Substitutions in a minibinder against a Solirubrobacter receiver domain protein

Our target is a response regulator receiver domain-containing protein from Solirubrobacter.

Here is the target sequence: MPELPSALVVDDDPVSLMLLSAWATGAGLKPATATDGLQAHRILLSGLKPAVIVTDIEMPKLDGHALIKRVRENVALSTIPVIVVSSQPPEDEHEADHWFGKGDSARVTSVLRAVAAAAG

And here is the starting minibinder: SLSDSEQISRLVRLALASYAEARRAGVSKEEFVALSREIVRQMVASSKSKKAMQSERNLRRFADALDEALQ

Predicted starting complex, target first:
Amino acid sequence: MPELPSALVVDDDPVSLMLLSAWATGAGLKPATATDGLQAHRILLSGLKPAVIVTDIEMPKLDGHALIKRVRENVALSTIPVIVVSSQPPEDEHEADHWFGKGDSARVTSVLRAVAAAAG
Amino acid sequence: SLSDSEQISRLVRLALASYAEARRAGVSKEEFVALSREIVRQMVASSKSKKAMQSERNLRRFADALDEALQ
């Protein structure tokens, strides 16, 4: 059996990381976890090609805006859907495909299921 | 500085905070314990979490305690 498509889940808060990972798992994605944007970027450069990146914004070392910028600048990664899940309101200009609050489980889960279906 | 036992208890309480949402997402108890153990492993690998959990033994203790708490 082929493995499930991966979701790269990035958040420096352990409760949030568990929540996002559970949402990804429930949507049929295999979570790969990172605790900051630098670790996430390193995982992407190691060859993981996730079906989706789910990231917070406020993180140490490399924040979510900087992570998204690096993803968009790298041709091999630039089309990977990026979902921000953050307690901060969306900024007028952002490069994420979706921006949700931490309480928006139904909307986040809906997008994750669509991504999982498209990747399968 | 907290003992290993106290850190395990704190981490179990943190994991319990997400469990209701995990069940709503269709994640089984077994899946939730496994993903929680992996997330704790990631936190230990971070220099910010060095004191909390430093060994596979303590990761097993965390997973066992979480499993028990979820029964």

The structures and effects that follow are all computed predictions, and none has been checked by experiment.

We begin with Glu21Ile, which is predicted to weaken binding. Glu21, in the binder's first helix, rests against target Leu19. Isoleucine might seem a natural partner for leucine, yet the variant cannot be placed reliably on the target. Perhaps the polar end of glutamate contributes something.

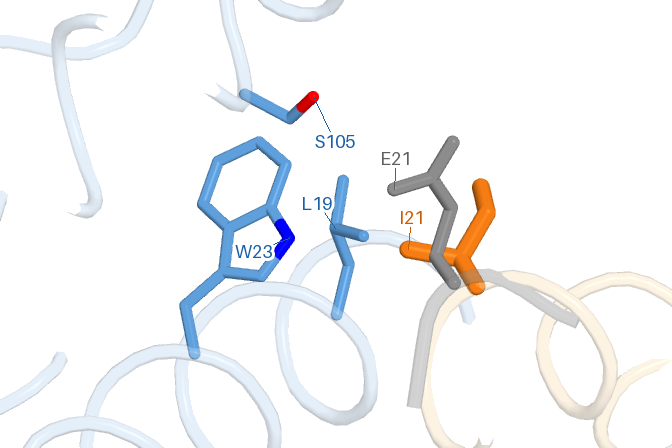
Glu21Ile beside target Leu19, Trp23 and Ser105, with the old side chain in gray, the new one in orange and target residues in blue. Here and below, any dashes link polar atoms that lie close in one sampled model; the text counts only contacts that most of the models share.

Leu35Lys, in the second helix, is predicted to weaken binding sharply. The leucine lies against target Ser21 and Ala22, and with lysine no dependable complex emerges. A likely reason is the cost of burying a charge against these small, uncharged residues.

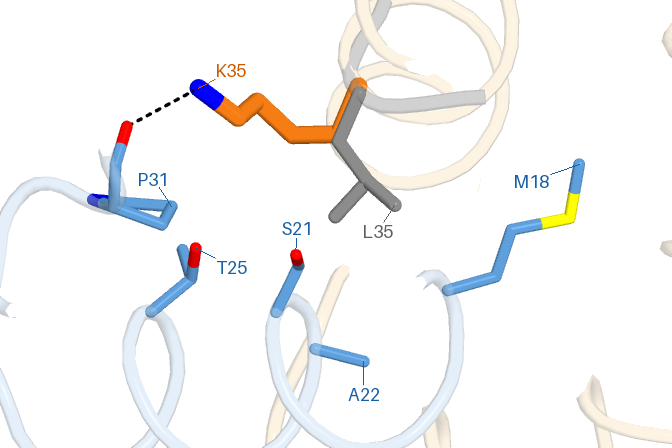
Leu35Lys with target Met18, Ser21, Ala22 and Thr25.

Back in the first helix, Glu21Thr also weakens predicted binding and leaves the binder's placement uncertain. Threonine, like isoleucine, branches close to the backbone and is shorter than glutamate, so both may suit the helix less well or lack the reach to lie along target Leu19.

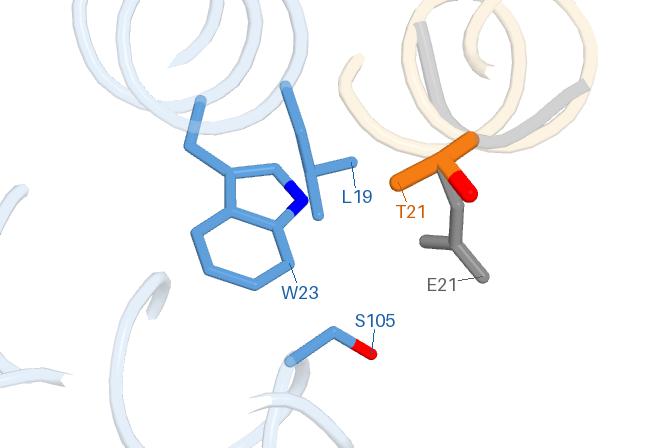
Glu21Thr with target Leu19, Trp23 and Ser105.

With Gln42Glu + Lys48Arg, predicted binding is essentially unchanged. Binder position 42, in the second helix, trades a hydrogen bond to the backbone of target Thr33 for one to target Gln39, apparently an even exchange. Loop position 48 has no lasting contact either way. The starting design remains our parent sequence, the one each variant is built on and compared with.

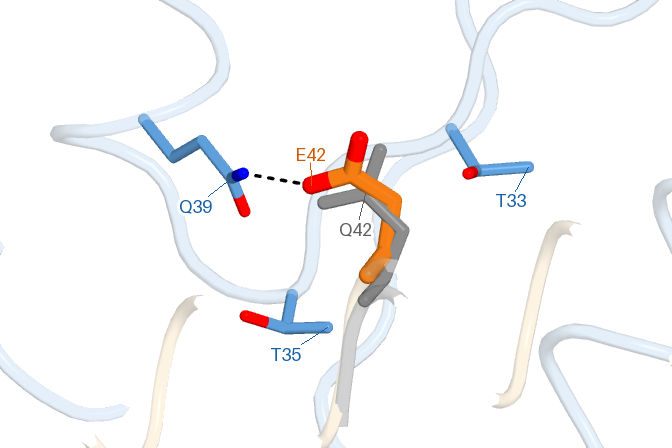
Gln42Glu with target Thr33, Thr35 and Gln39.

Ser36Asn + Ile39Met + Met43Tyr is predicted to weaken binding greatly. Along the binder's second helix, Ser36 grazes target Met18, Ile39 sits against target Leu17 and Met18, and Met43 covers target Pro14 and Thr35. Every replacement is longer or bulkier, so crowding is plausible, but we have no trustworthy structure and cannot single out a culprit.

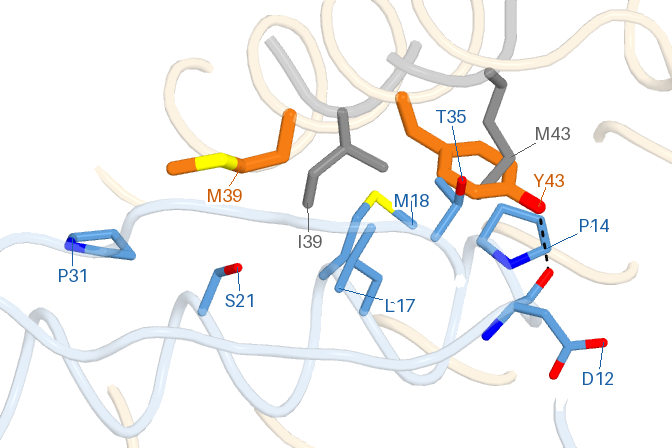
Ile39Met + Met43Tyr with target Pro14, Leu17, Met18 and Thr35.

For Ile39Thr + Ser47Ala, the prediction is weaker binding, with no well-defined complex. Binder Ser47 is a loop residue without a persistent contact, so suspicion falls on Thr39, which would bring a hydroxyl to the greasy side chains of target Leu17 and Met18.

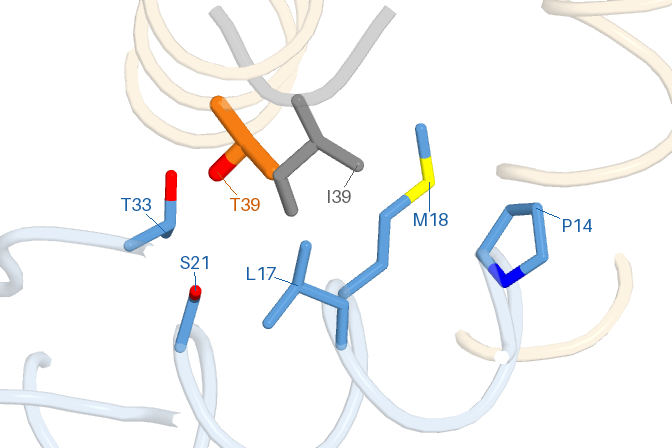
Ile39Thr with target Pro14, Leu17 and Met18.

Next is Glu31Pro + Glu38Arg + Gln42Trp, which is expected to weaken binding severely. In the parent sequence, Glu31 brushes target Thr25, Glu38 has no regular partner, and Gln42 bonds to the backbone of target Thr33. Proline could disturb the second helix, arginine reverses a charge, and tryptophan replaces an amide with a large ring. The variant's position is too uncertain to tell which matters.

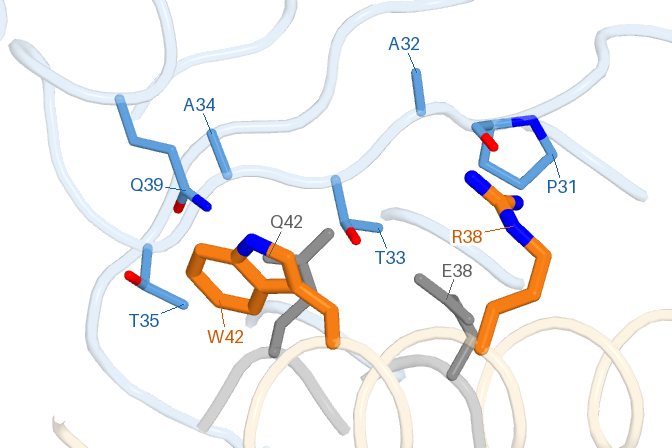
Gln42Trp + Glu38Arg, overlaid on the parent sequence's pose, with target Thr33, Thr35 and Gln39.

Ser18Val + Ser36Ala is predicted to strengthen binding greatly. Binder Ser18, in the first helix, gives up a hydrogen bond to the backbone of target Val15, and the valine nestles among target Val15, Met18 and Leu19. From the second helix, Ala36 now presses on target Met18, which serine only grazes, and binder Glu31 settles against target Thr25.

Both substitutions remove a hydroxyl from beside a hydrophobic patch, and covering that patch with nonpolar groups is probably worth more than the lost bond. We cannot divide the credit, and both go forward into the new parent sequence.

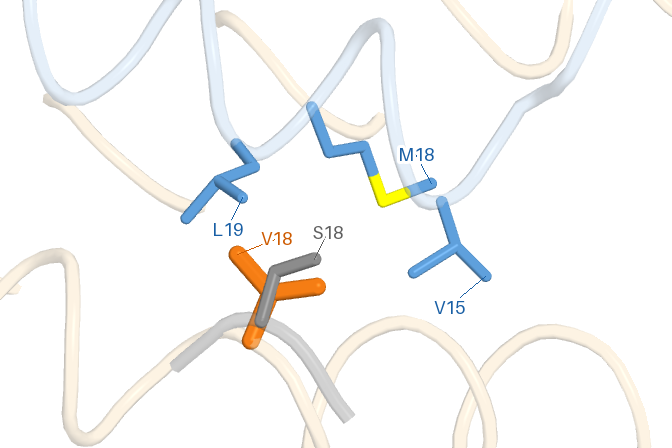
Ser18Val with target Val15, Met18 and Leu19.

Ala22Ile + Glu31Tyr + Gln42His brings a large predicted weakening, and no reliable arrangement of the two chains. The binder's Ala22 only skims the target's Ala22, binder Glu31 leans on target Thr25, and binder Gln42 both touches and hydrogen-bonds to target Thr33. Added bulk or lost hydrogen bonding could be responsible.

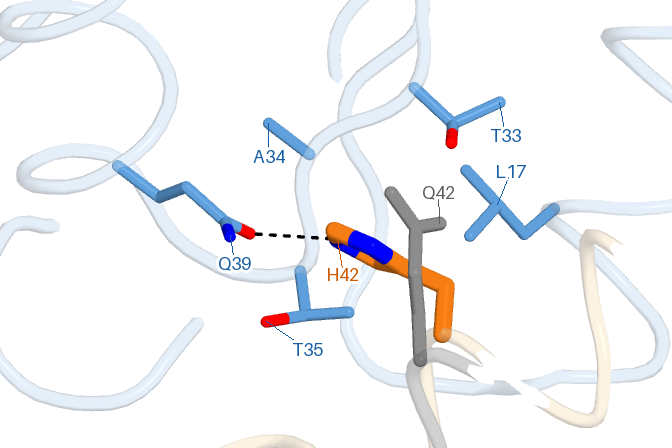
Gln42His with target Leu17, Thr33, Thr35 and Gln39.

Glu21Asn + Ala25Gln, both in the first helix, is predicted to weaken binding. Asn21 hydrogen-bonds to target Trp23 and Ser105 in place of glutamate's packing on target Leu19. Gln25 exchanges alanine's contact with target Trp23 for glancing ones nearby. Binder Leu11 and Phe62 gain contacts, but binder Ala15, Val18 and Val27 lose theirs with target Met18, Val15 and Ala22, respectively. The new bonds seem not to repay this rearranged packing.

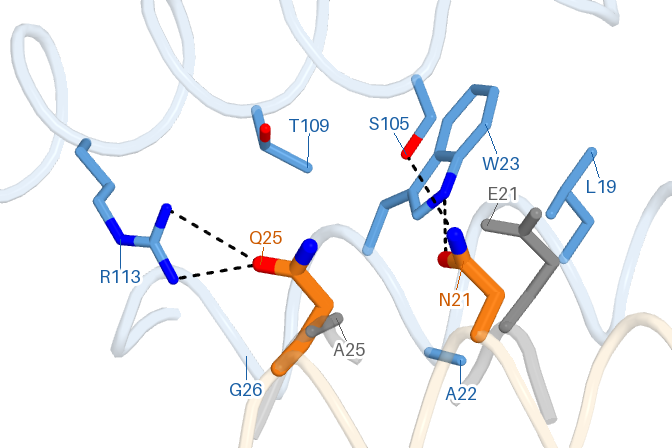
Ala25Gln + Glu21Asn with target Leu19, Trp23, Ser105 and Arg113.

Now take Leu35Ile + Ile39Val + Val44Ala, which strengthens modelled binding. Binder Ile35 keeps target Ser21 and Ala22 while exchanging Met18 for Thr25. Binder Val39 keeps target Leu17 and Met18 and adds Pro14. Position 44, also in the second helix, stays out of steady contact.

Elsewhere, binder Gln42 gains a hydrogen bond to target Gln39, and binder Ala25 eases off target Trp23. The helix may seat better with these reshaped, still hydrophobic side chains. All three substitutions join the parent sequence.

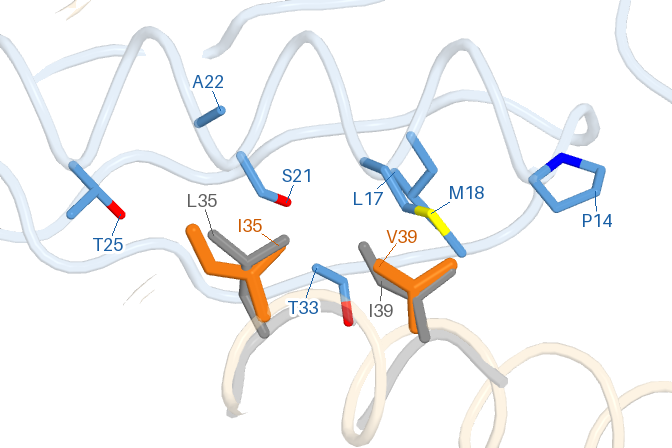
Ile39Val + Leu35Ile with target Pro14, Leu17, Met18, Ser21, Ala22 and Thr25.

Lys50Phe is predicted to strengthen binding further. The lysine, in a binder loop, has no stable contact, whereas phenylalanine just reaches target Pro14, and binder Ser46 gains a hydrogen bond to target Thr35. Aromatic rings pair well with proline, but so light a touch hardly explains the gain, and the effect may be indirect. We carry Phe50 forward.

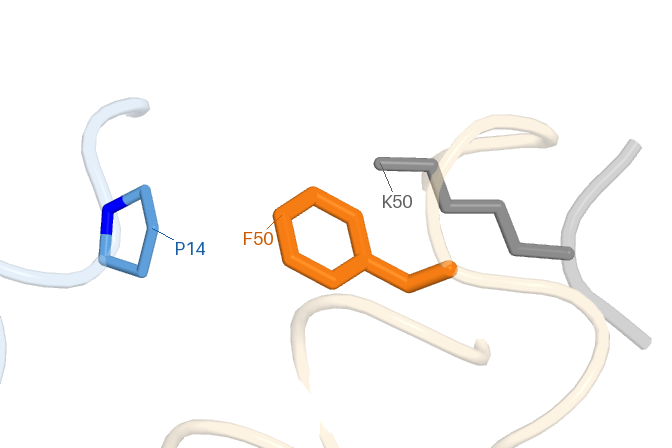
Lys50Phe beside target Pro14, with the previous binder overlaid on the new pose.

With Ala22Val + Val40Ala + Met43Gln, binding is expected to weaken. Binder Val22 gains packing against target Leu19, Ala22 and Trp23, and binder Gln42 engages target Thr33 again. However, Ala40 loses a faint contact with target Met18, and Gln43 keeps target Pro14 but lets go of Thr35. Binder Glu21 also loses a hydrogen bond that it makes to target Trp23 in the parent sequence, while binder Val27 and Ile35 shed some packing. Gains in one place seem outweighed by losses across the interface.

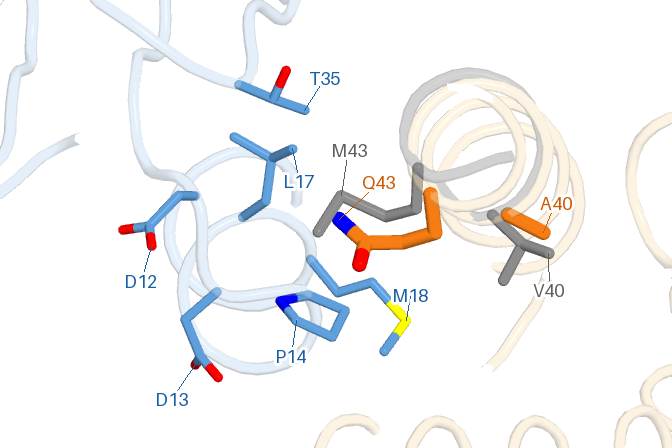
Met43Gln + Val40Ala with target Pro14, Met18 and Thr35.

Ala25Trp + Ala36Ser + Gln42Ala is predicted to weaken binding. The tryptophan spreads over target Trp23, Ser105, Ala106, Thr109 and Arg113, where alanine makes only light contact. Meanwhile Ser36 loosens its hold on target Met18, Ala42 cannot hydrogen-bond to target Gln39, and binder Ile35 and Val39 lose target Ala22 and Pro14, respectively. More surface at the edge apparently does not make up for these losses.

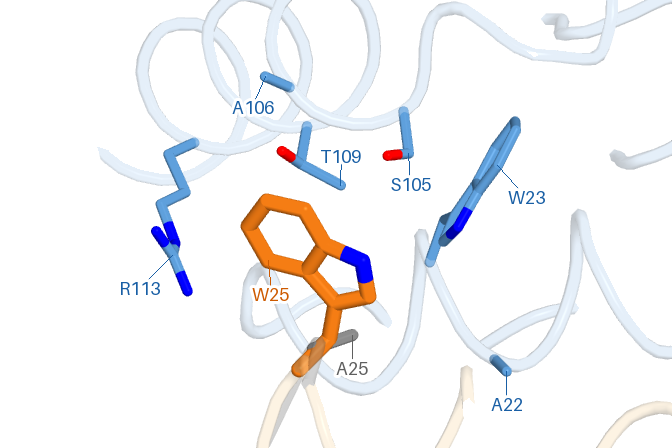
Ala25Trp with target Trp23, Ser105, Ala106, Thr109 and Arg113.

For Val18Asp + Glu31Tyr, predicted binding is far weaker, and the binder finds no convincing position. Aspartate would put a charge among target Val15, Met18 and Leu19, an obvious liability. Yet Tyr31, which replaces a light contact with target Thr25, also appears in an earlier variant that fares badly, so it may share the blame.

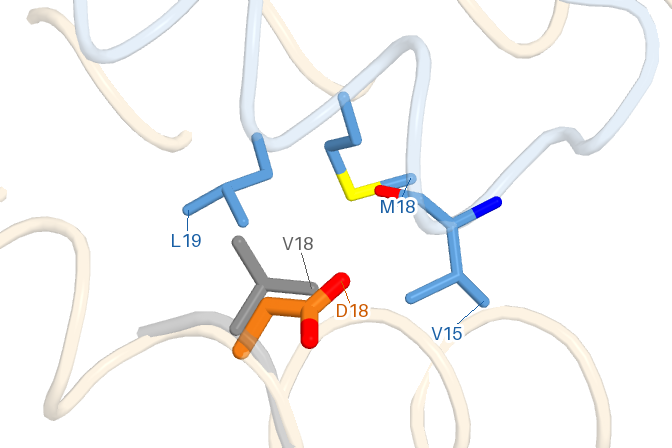
Val18Asp with target Val15, Met18 and Leu19.

Val18Trp + Val27Tyr + Ile35Tyr is predicted to weaken binding drastically. In the parent sequence, Val18 fits the patch around target Met18, while Val27, in a loop, and Ile35 both meet target Ala22 and Thr25. Large rings probably cannot fit where these compact side chains do, although there is no dependable complex to inspect.

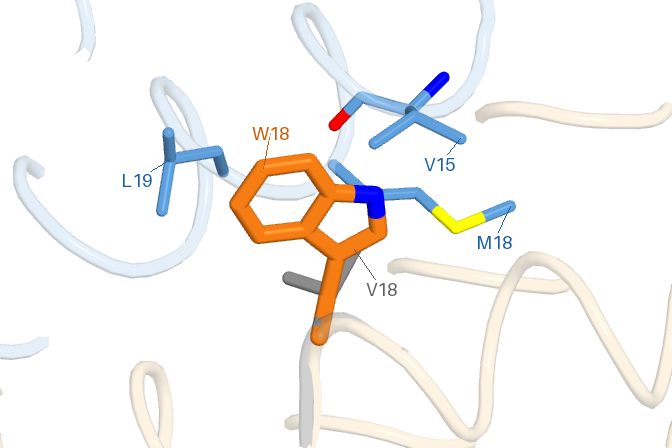
Val18Trp, overlaid on the parent sequence's pose, with target Val15, Met18 and Leu19.

Ile35Gln on its own weakens predicted binding by a wide margin. Glutamine still touches target Ser21 and Thr25 and even hydrogen-bonds to the latter, but it loses target Ala22, and binder Val39 slips off target Pro14. Together with the lysine variant, this suggests that position 35 needs nonpolar packing more than a polar partner.

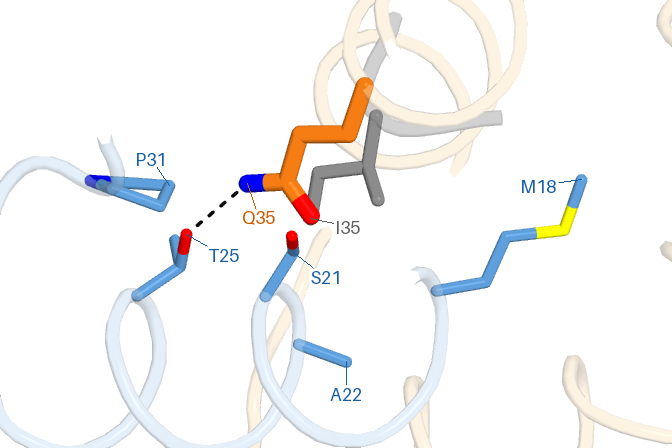
Ile35Gln with target Ser21, Ala22 and Thr25.

Phe50Met leaves predicted binding about where it is, so the parent sequence keeps phenylalanine. Methionine lacks the ring's light touch on target Pro14, which suggests that this contact is not the main reason phenylalanine outperforms lysine.

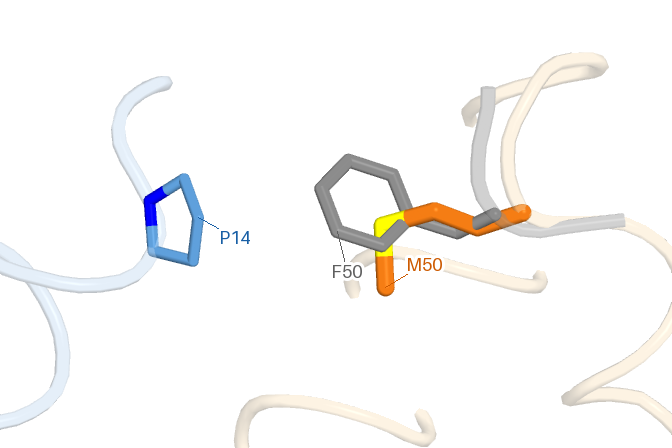
Phe50Met beside target Pro14.

The best design overall therefore carries Ser18Val + Leu35Ile + Ser36Ala + Ile39Val + Val44Ala + Lys50Phe. It is predicted to bind far more strongly than the starting design, with a confidently modelled interface.

Here is its sequence: SLSDSEQISRLVRLALAVYAEARRAGVSKEEFVAIAREVVRQMAASSKSFKAMQSERNLRRFADALDEALQ

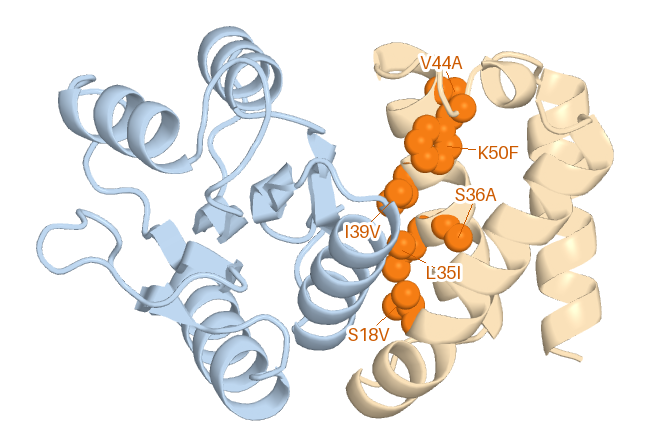
The whole final complex, with the target in pale blue, the binder in pale orange and side chains that differ from the start as orange spheres.

So what does this target want? The predictions favor compact, nonpolar side chains along its helix from Pro14 to Thr25, especially around Met18. Binder Val18, Ile35, Ala36 and Val39 supply that packing, supported by Leu14, Ala15, Val27 and Met43. Around it, the favored design keeps hydrogen bonds from binder Glu21 to target Trp23 and Ser105, from binder Gln42 to target Gln39, and from binder Ser46 to target Thr35. Glutamate appears acceptable at binder position 42, and either phenylalanine or methionine serves at 50.

The predictions argue against polar or charged residues at binder position 35 and against isoleucine or threonine at 21. Less directly, because those substitutions come in groups, they disfavor polarity at 18, 36 and 39, and large rings at 18, 27 and 35. Above all, they favor preserving the central hydrophobic fit over adding a hydrogen bond or an outlying contact at its expense.